# Reading substitutions in a minibinder for a cytochrome P460 family protein

The target is a cytochrome P460 family protein from an unclassified Bradyrhizobium, and the starting design is a 94-residue minibinder. Every structure and outcome here is computed, with no experiment to confirm it.

Target: MIAQFGPSLVRGQTARAASPIFGVTIPDGYRDWKMIAVAHEEGLDELRGVLGNNVAVKAYQQGTLPFPDGTILVKLAWKHVPVEGLDGAFVTGAATTVQVMVKDANKYAATGGWGFGRFVDGMPVDEMQHRTCLPCHEAHVRDHDLVFTRFAR

Starting design: DEEREALRAQLEERLEAIAEQGLEEYASENMSKFDLFGLAIVIAREYGIDYEDIVREENVTDPKVALHLVLRQLMRDGEIEDSDLLNEEYERAR

Backbone model:
């Protein structure tokens, strides 16, 4: 009997919330995926890590563009926290967002083959925020198949 | 169509909120720089504003400035009321 812990988790019975418009969910087991890259967003004082499923990792290793169907990228974000006594050094603090991109050329034909999800505390942000994903990606990274992340070799 | 009208109504709500509290306060609650760029682009597209022309002429790299330029064009076009608050924020941000 494992239900004595008092967390809200229910074995196999809780549906994962899907993003509006795209229907993207946070992938099960993604925390075990390989790292693609890291990033710093100065305006939010965040450190970010990008993980990719096996399809994503292979595509990055081979330099494949456009990304093949089945590519999934997950960006984790945390507040950065200064290291006491070591000016200019930061580590991860509190988690802030999880962002997901899923390549499916058929399902997402209207959005360059990509579906988007942005999540705070496991819940998707609103529809208007999801409507802003594609325009920003189109404006800045059209030549990298709408993906900001480069491979951190 | 009805999807277009729904988008327009959602944008009008966002524009009203921005006009009431200013962009600095509005953005600080829940918006990354990518959300702000995306919002500026979505607004410009819906209102027929040439976003690329506006941001290229000003060599814009700050998303708050990009959004302010779009808002100022909306004010010039009469789509939103002129706002001393937004005009003052723009002068500080640029």

Binder helix 1 gathers L7, Q10, L11 and R14 around target M128, with R14 also forming a salt bridge to target D126. On helix 3, L39, V42, I41, F34 and F37 cover a helical stretch of the target at T132, P135, C136 and H140, and F34 reaches target loop residue F148. Binder D35 and R45 pair with target R118 and E138, while binder K33 makes a backbone hydrogen bond to target strand residue E41.

Each mutant is built on, and compared with, the current lead, initially the starting design.

## K33Q + F37I + R45M

Is this mutant predicted to bind more tightly than the current lead?

Result: No, less tightly. Helix 3 gives up the aromatic ring against target C136 and H140 and the charge facing target E138. Either loss could matter, but the mutant cannot be placed reliably, so its contacts are unknown.

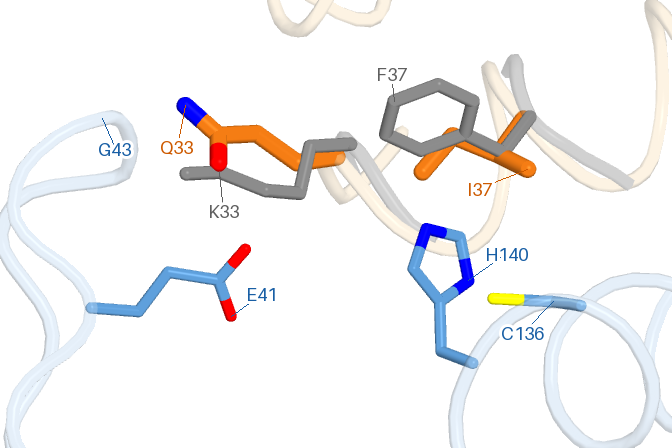
Binder K33Q and F37I near target E41, C136 and H140, with old side chains gray, new ones orange and target residues blue. Dashes in these pictures mark polar contacts in a single prediction; some don't hold up in repeat predictions, and the text doesn't count them.

## Q10Y + R14V + K33N

How do these substitutions affect predicted binding strength?

Result: It decreases sharply. The mutant's position is uncertain. Valine cannot reproduce arginine's salt bridge to target D126, a plausible cost, though the other substitutions may contribute.

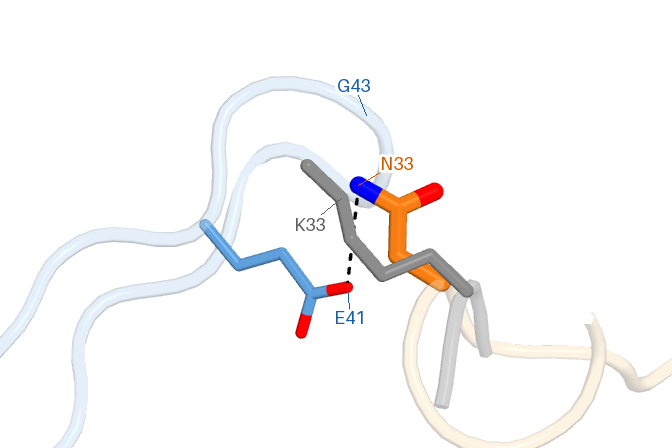
Binder K33N beside target E41 and G43.

## F34V + I41V + V42Y

Would these substitutions help or hurt the modelled interaction?

Result: Neither, really. Binder V34 leaves target C136 and F148 for Q129. Meanwhile, binder V41 adds target C136 and A139 to its P135 contact, and Y42 spreads from target T132 to M128 and R131. Gains and losses along helix 3 may cancel. The lead stays.

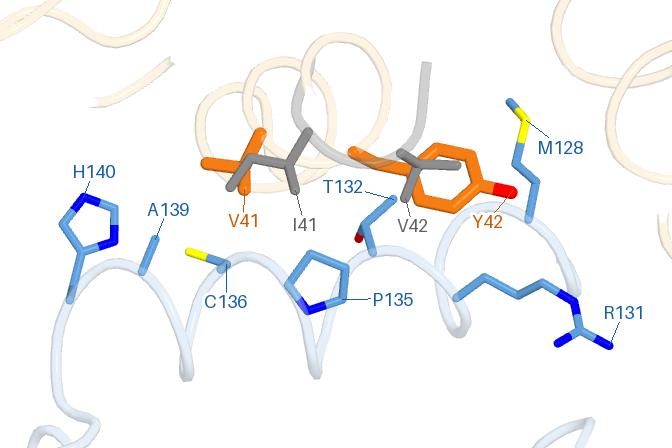
Binder V42Y and I41V along target M128, R131, T132, P135 and A139.

## R14K + F37L + L39I

Is this an expected better binder, worse binder or equivalent?

Result: A worse binder. The substitutions look mild, preserving the charge near target D126 and the hydrophobicity near C136 and T132. Reach and shape may matter too, but there is no dependable binding arrangement to inspect.

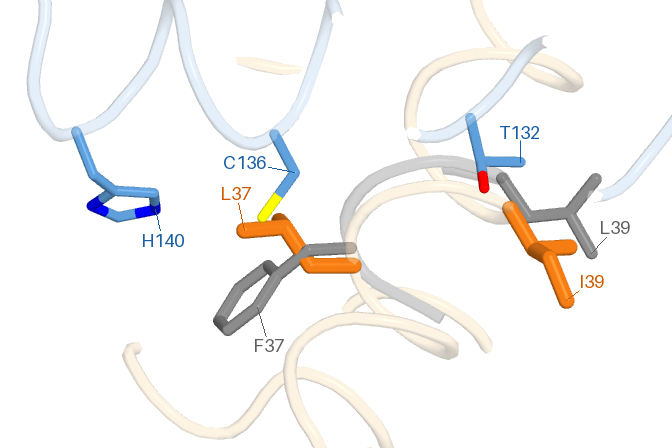
Binder F37L and L39I near target T132, C136 and H140.

## Q10M + D35E + F37D

Does the prediction show tighter binding than for the current lead?

Result: Yes, tighter. Binder M10 touches target E127 as well as M128. The longer E35 keeps the salt bridge to target R118 and also lies against that side chain. D37 retains target C136 and hydrogen-bonds to H140, suggesting that this histidine welcomes a polar partner. The credit cannot be divided, and all three substitutions enter the new lead.

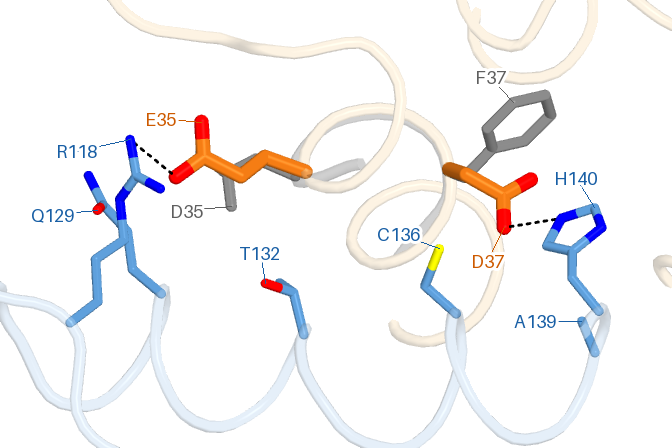
Binder D35E and F37D with target R118, C136 and H140.

## L11G + F34L + E35Q

What happens to computed binding strength?

Result: It falls steeply. Glycine removes a side chain from target M128 and may loosen helix 1, leucine replaces the ring at target F148, and glutamine removes the charge facing target R118. All are suspects, as the prediction settles on no reliable placement.

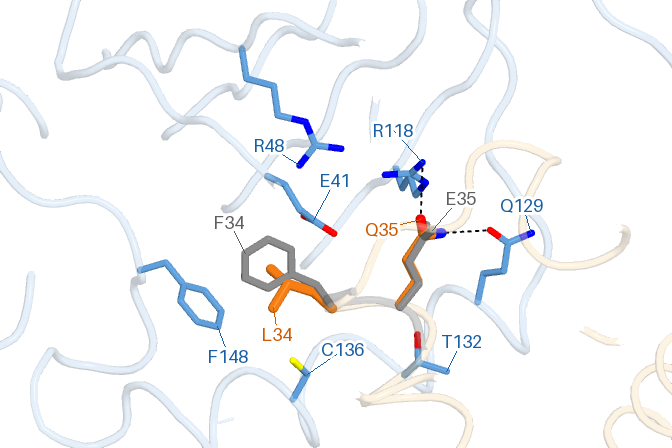
Binder F34L and E35Q near target R118, C136 and F148.

## M10F + R14V + F34H

Are these substitutions predicted to help or hurt?

Result: They hurt badly. Once more, the binder's position is unresolved. Valine cannot pair with target D126, and histidine offers target C136 and F148 a smaller, more polar ring, but neither effect is isolated.

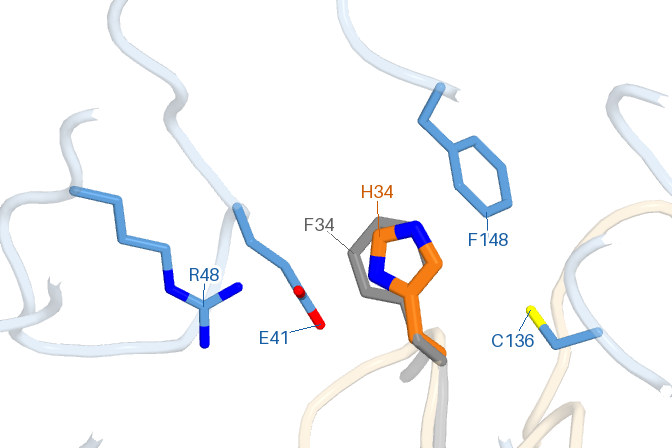
Binder F34H near target C136 and F148.

## R14N

Is the predicted binder better, worse or equivalent?

Result: Far worse. This single substitution on helix 1 leaves the binder without a trustworthy placement. Arginine pairs with target D126 while lying against M128, and short, neutral asparagine probably cannot fill that double role.

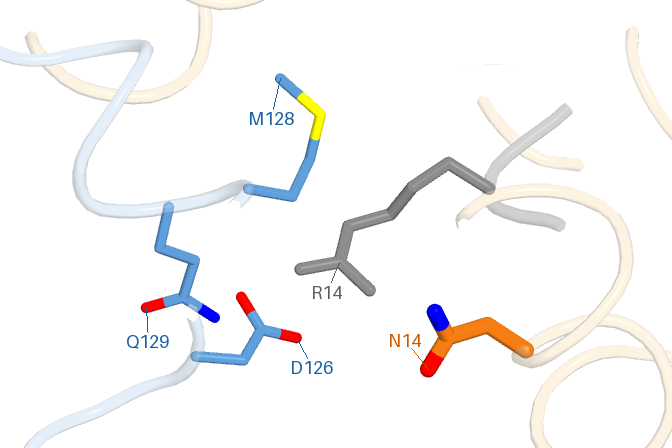
Binder R14N near target D126 and M128, with the mutant laid onto the earlier design's pose.

## E3Q + R14N + S32I

Is this mutant expected to bind more tightly than the current lead?

Result: No, less tightly. The binder shifts, with N14 losing target D126 and only grazing M128. In the binder loop, I32 reaches target T97 and makes a backbone hydrogen bond to R118, perhaps softening the loss. However, binder K33 leaves target E41, and F34 leaves target C136. Position 3 has no steady contact either way.

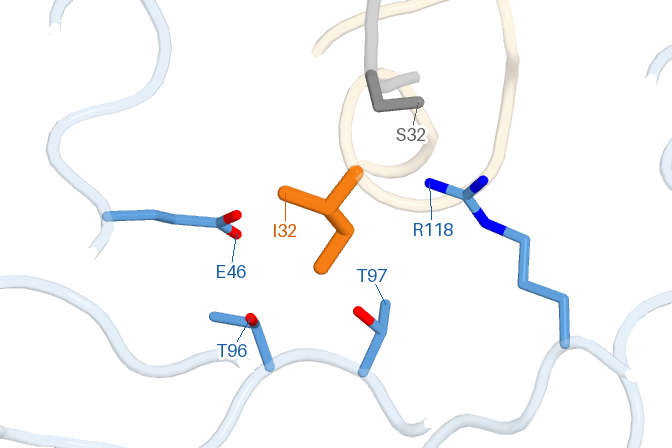
Binder S32I near target T97 and R118, with the old binder laid onto the new pose.

## F34Y

What is the impact on predicted binding strength?

Result: It increases. Tyrosine keeps the ring against target C136 and F148, and binder L39 gains contact with target T132. The added hydroxyl may suit the nearby charged target residues, but no new hydrogen bond appears, so the contacts explain little. This mutant becomes the lead.

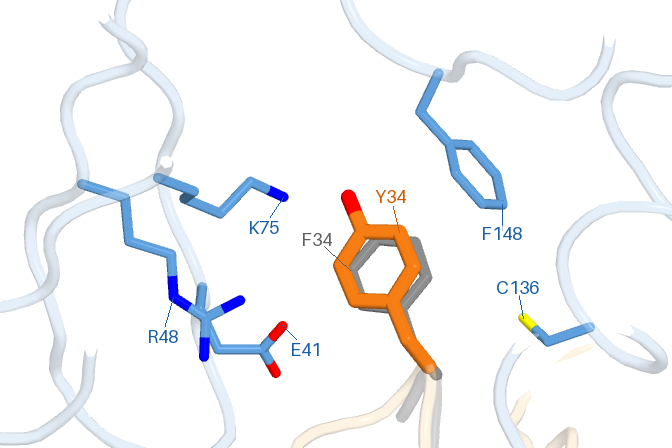
Binder F34Y among target E41, R48, K75, C136 and F148.

## Y34F + D37A + N59G

Would these substitutions help or hurt in the model?

Result: They hurt greatly. Binder A37 loses the hydrogen bond to target H140 and scarcely reaches C136. Y34F undoes the previous gain, and binder L39 slips off target T132. Loop position 59 has no steady contact before or after. Losing both the hydroxyl and the carboxylate is a likely explanation.

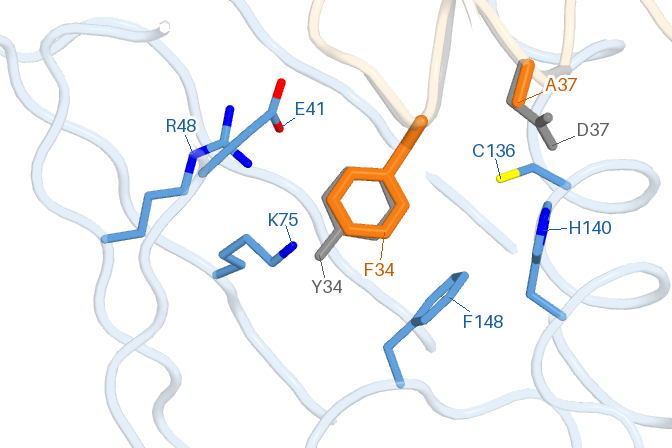
Binder Y34F and D37A near target C136, H140 and F148.

## R14Y + N30D + L39Y

Does this compute as a better, worse or equivalent binder?

Result: Worse. Binder Y14 holds neither target D126 nor M128. Loop position 30 trades backbone hydrogen bonds with target R118 and Q129 for a salt bridge to target K79. Binder Y39 extends from target T132 to M128 and Q129, but the new contacts apparently cannot repay the losses.

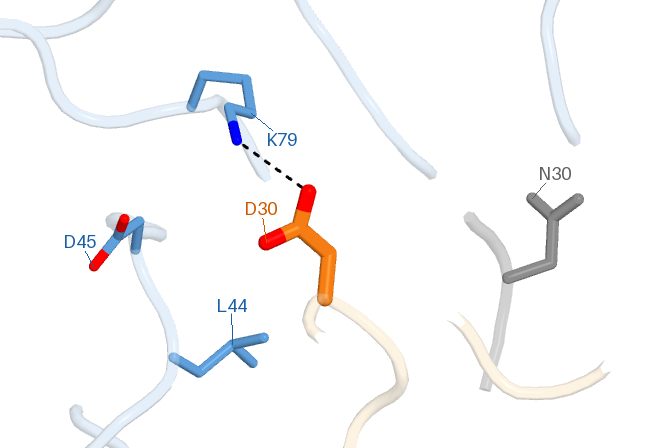
Binder N30D near target K79, with the old binder laid onto the new pose.

## A6R + K33H + V42I

Is binding predicted to be tighter than with the current lead?

Result: Yes, tighter. On helix 1, previously unengaged position 6 forms a salt bridge to target E127. It also approaches the like-charged target R131, but binder E3 now pairs with that residue, possibly easing the repulsion. H33 keeps the backbone bond to target E41 and rests against G43. The larger I42 exchanges target T132 for M128 and R131 while keeping P135. All three carry forward, their separate contributions unknown.

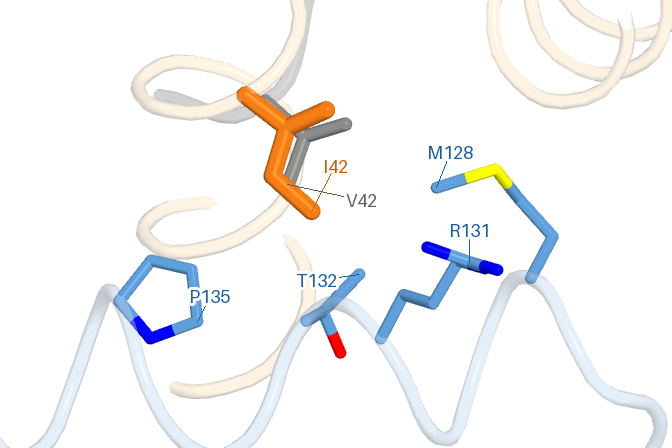
Binder V42I with target M128, R131, T132 and P135.

## S32Y

How does expected binding strength respond?

Result: It drops sharply. Serine in this binder loop sits against target E41 and L44. Tyrosine keeps L44 and reaches target T97 and R118, but leaves E41, and neighbouring binder H33 loses its backbone bond to that residue. The bulky ring probably displaces the loop, so a wider reach brings no benefit.

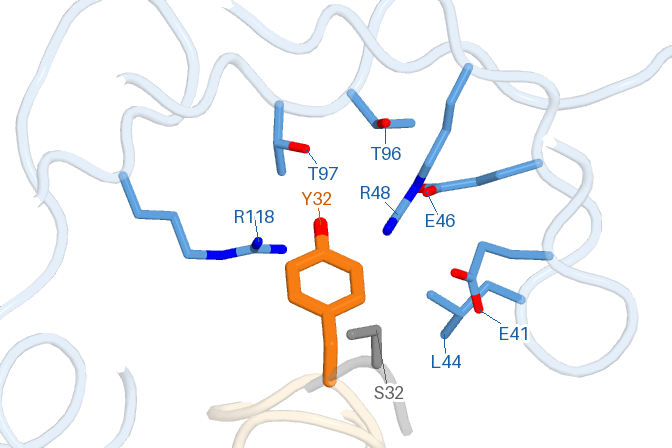
Binder S32Y among target E41, L44, T97 and R118.

## H33I + Y34F + I42V

Should the modelled interaction be helped or hurt?

Result: Hurt. Binder I33 preserves the backbone bond to target E41 but leaves G43. F34 lacks the contact that tyrosine makes with target E41 in the current lead, and V42 no longer reaches target R131. Binder N30 and S32 also lose contacts, suggesting a less well seated loop.

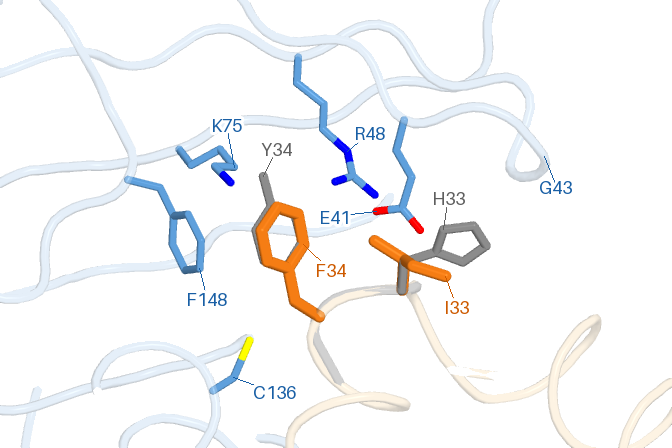
Binder Y34F and H33I near target E41, G43, C136 and F148.

## S28K

Is the binder predicted to be better, worse or equivalent?

Result: Equivalent. On helix 2, serine and lysine both just brush target L44. The position seems too peripheral for the added length and charge to matter, and the lead is unchanged.

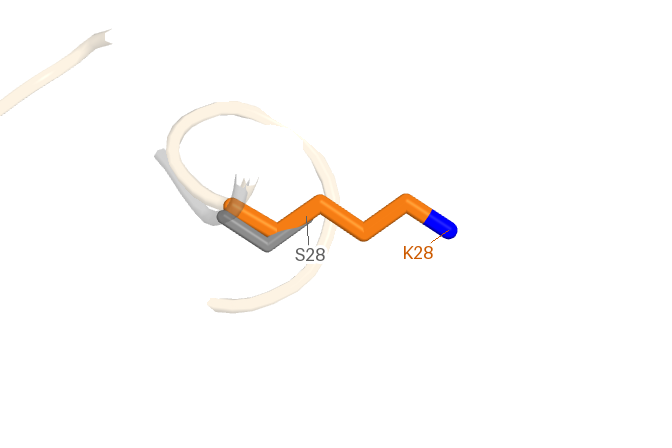
Binder S28K, with no target residue close enough to be drawn.

## E35R

Does this mutant bind more tightly than the current lead in the prediction?

Result: No, far less tightly. Reversing the charge removes the salt bridge to target R118, and the arginine lies against target C136 instead. Binder N30 also loses its backbone bond to R118. Repulsion between the arginines is a reasonable inference.

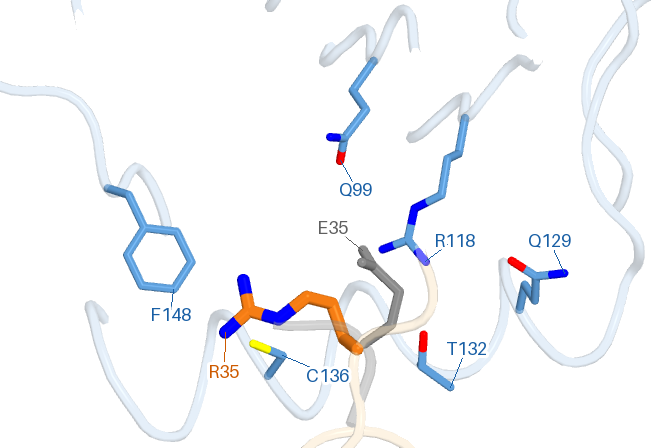
Binder E35R near target R118 and C136.

## M10E + H33S + I41M

What do these substitutions do to computed binding strength?

Result: It decreases greatly. Binder E10 gives up methionine's contacts with target E127 and R131, touching M128 but bringing a negative charge close to D126. That repulsion may outweigh the extra hydrogen bond from binder S33 to target E41 and the reach of binder M41 to target A139, though no substitution is tested alone.

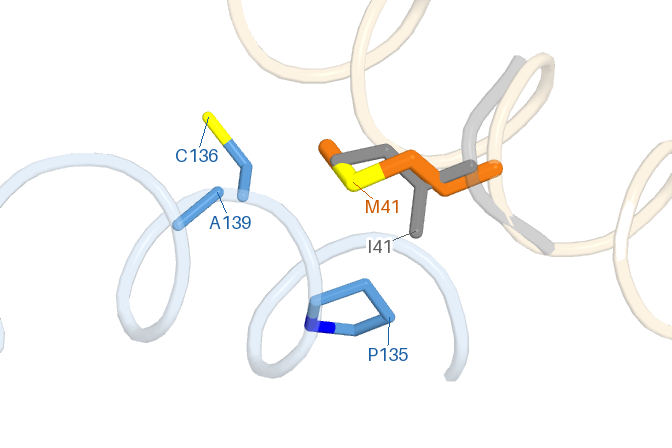
Binder I41M beside target P135, C136 and A139.

## The final design

The best design carries A6R + Q10M + K33H + F34Y + D35E + F37D + V42I. It is predicted to bind far better than the starting design, with a confidently modelled interface.

Final design: DEERERLRAMLEERLEAIAEQGLEEYASENMSHYELDGLAIIIAREYGIDYEDIVREENVTDPKVALHLVLRQLMRDGEIEDSDLLNEEYERAR

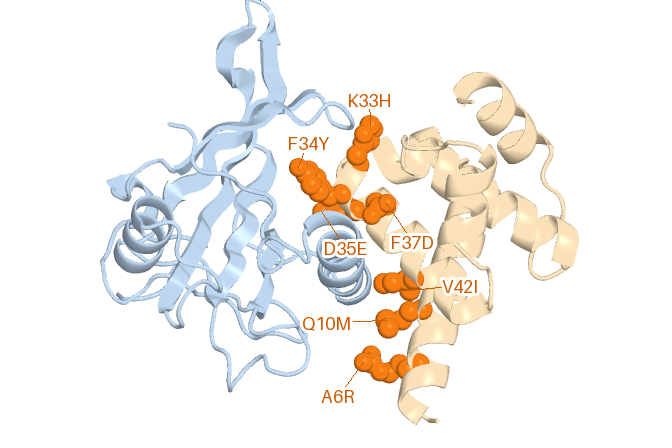
The whole final complex, with the target pale blue, the binder pale orange and side chains that differ from the start as orange spheres.

## What this target wants from a binder

On binder helix 1, the predictions favor arginine at 14, pairing with target D126, and hydrophobic L7 and L11 against target M128. On helix 3, they favor an acid at 35 for target R118 and tyrosine at 34 against target C136 and F148. In the loop, small serine at 32 appears to preserve the neighbouring backbone bond to target E41. Single substitutions support the preferences at 14, 32, 34 and 35.

With less certainty, because they arrive in groups, the predictions favor binder R6 and M10 by target E127, H33 by target G43, D37 for target H140, and I42 against target M128, R131 and P135. Binder L39 and I41 complete the hydrophobic cover of target T132 and P135.

They argue against replacing binder R14, putting a positive charge at 35 or adding a bulky ring at 32, and more tentatively against an acid at 10 or alanine at 37. Extra contacts tend not to pay when the charge pairs or the backbone bond to target E41 are lost.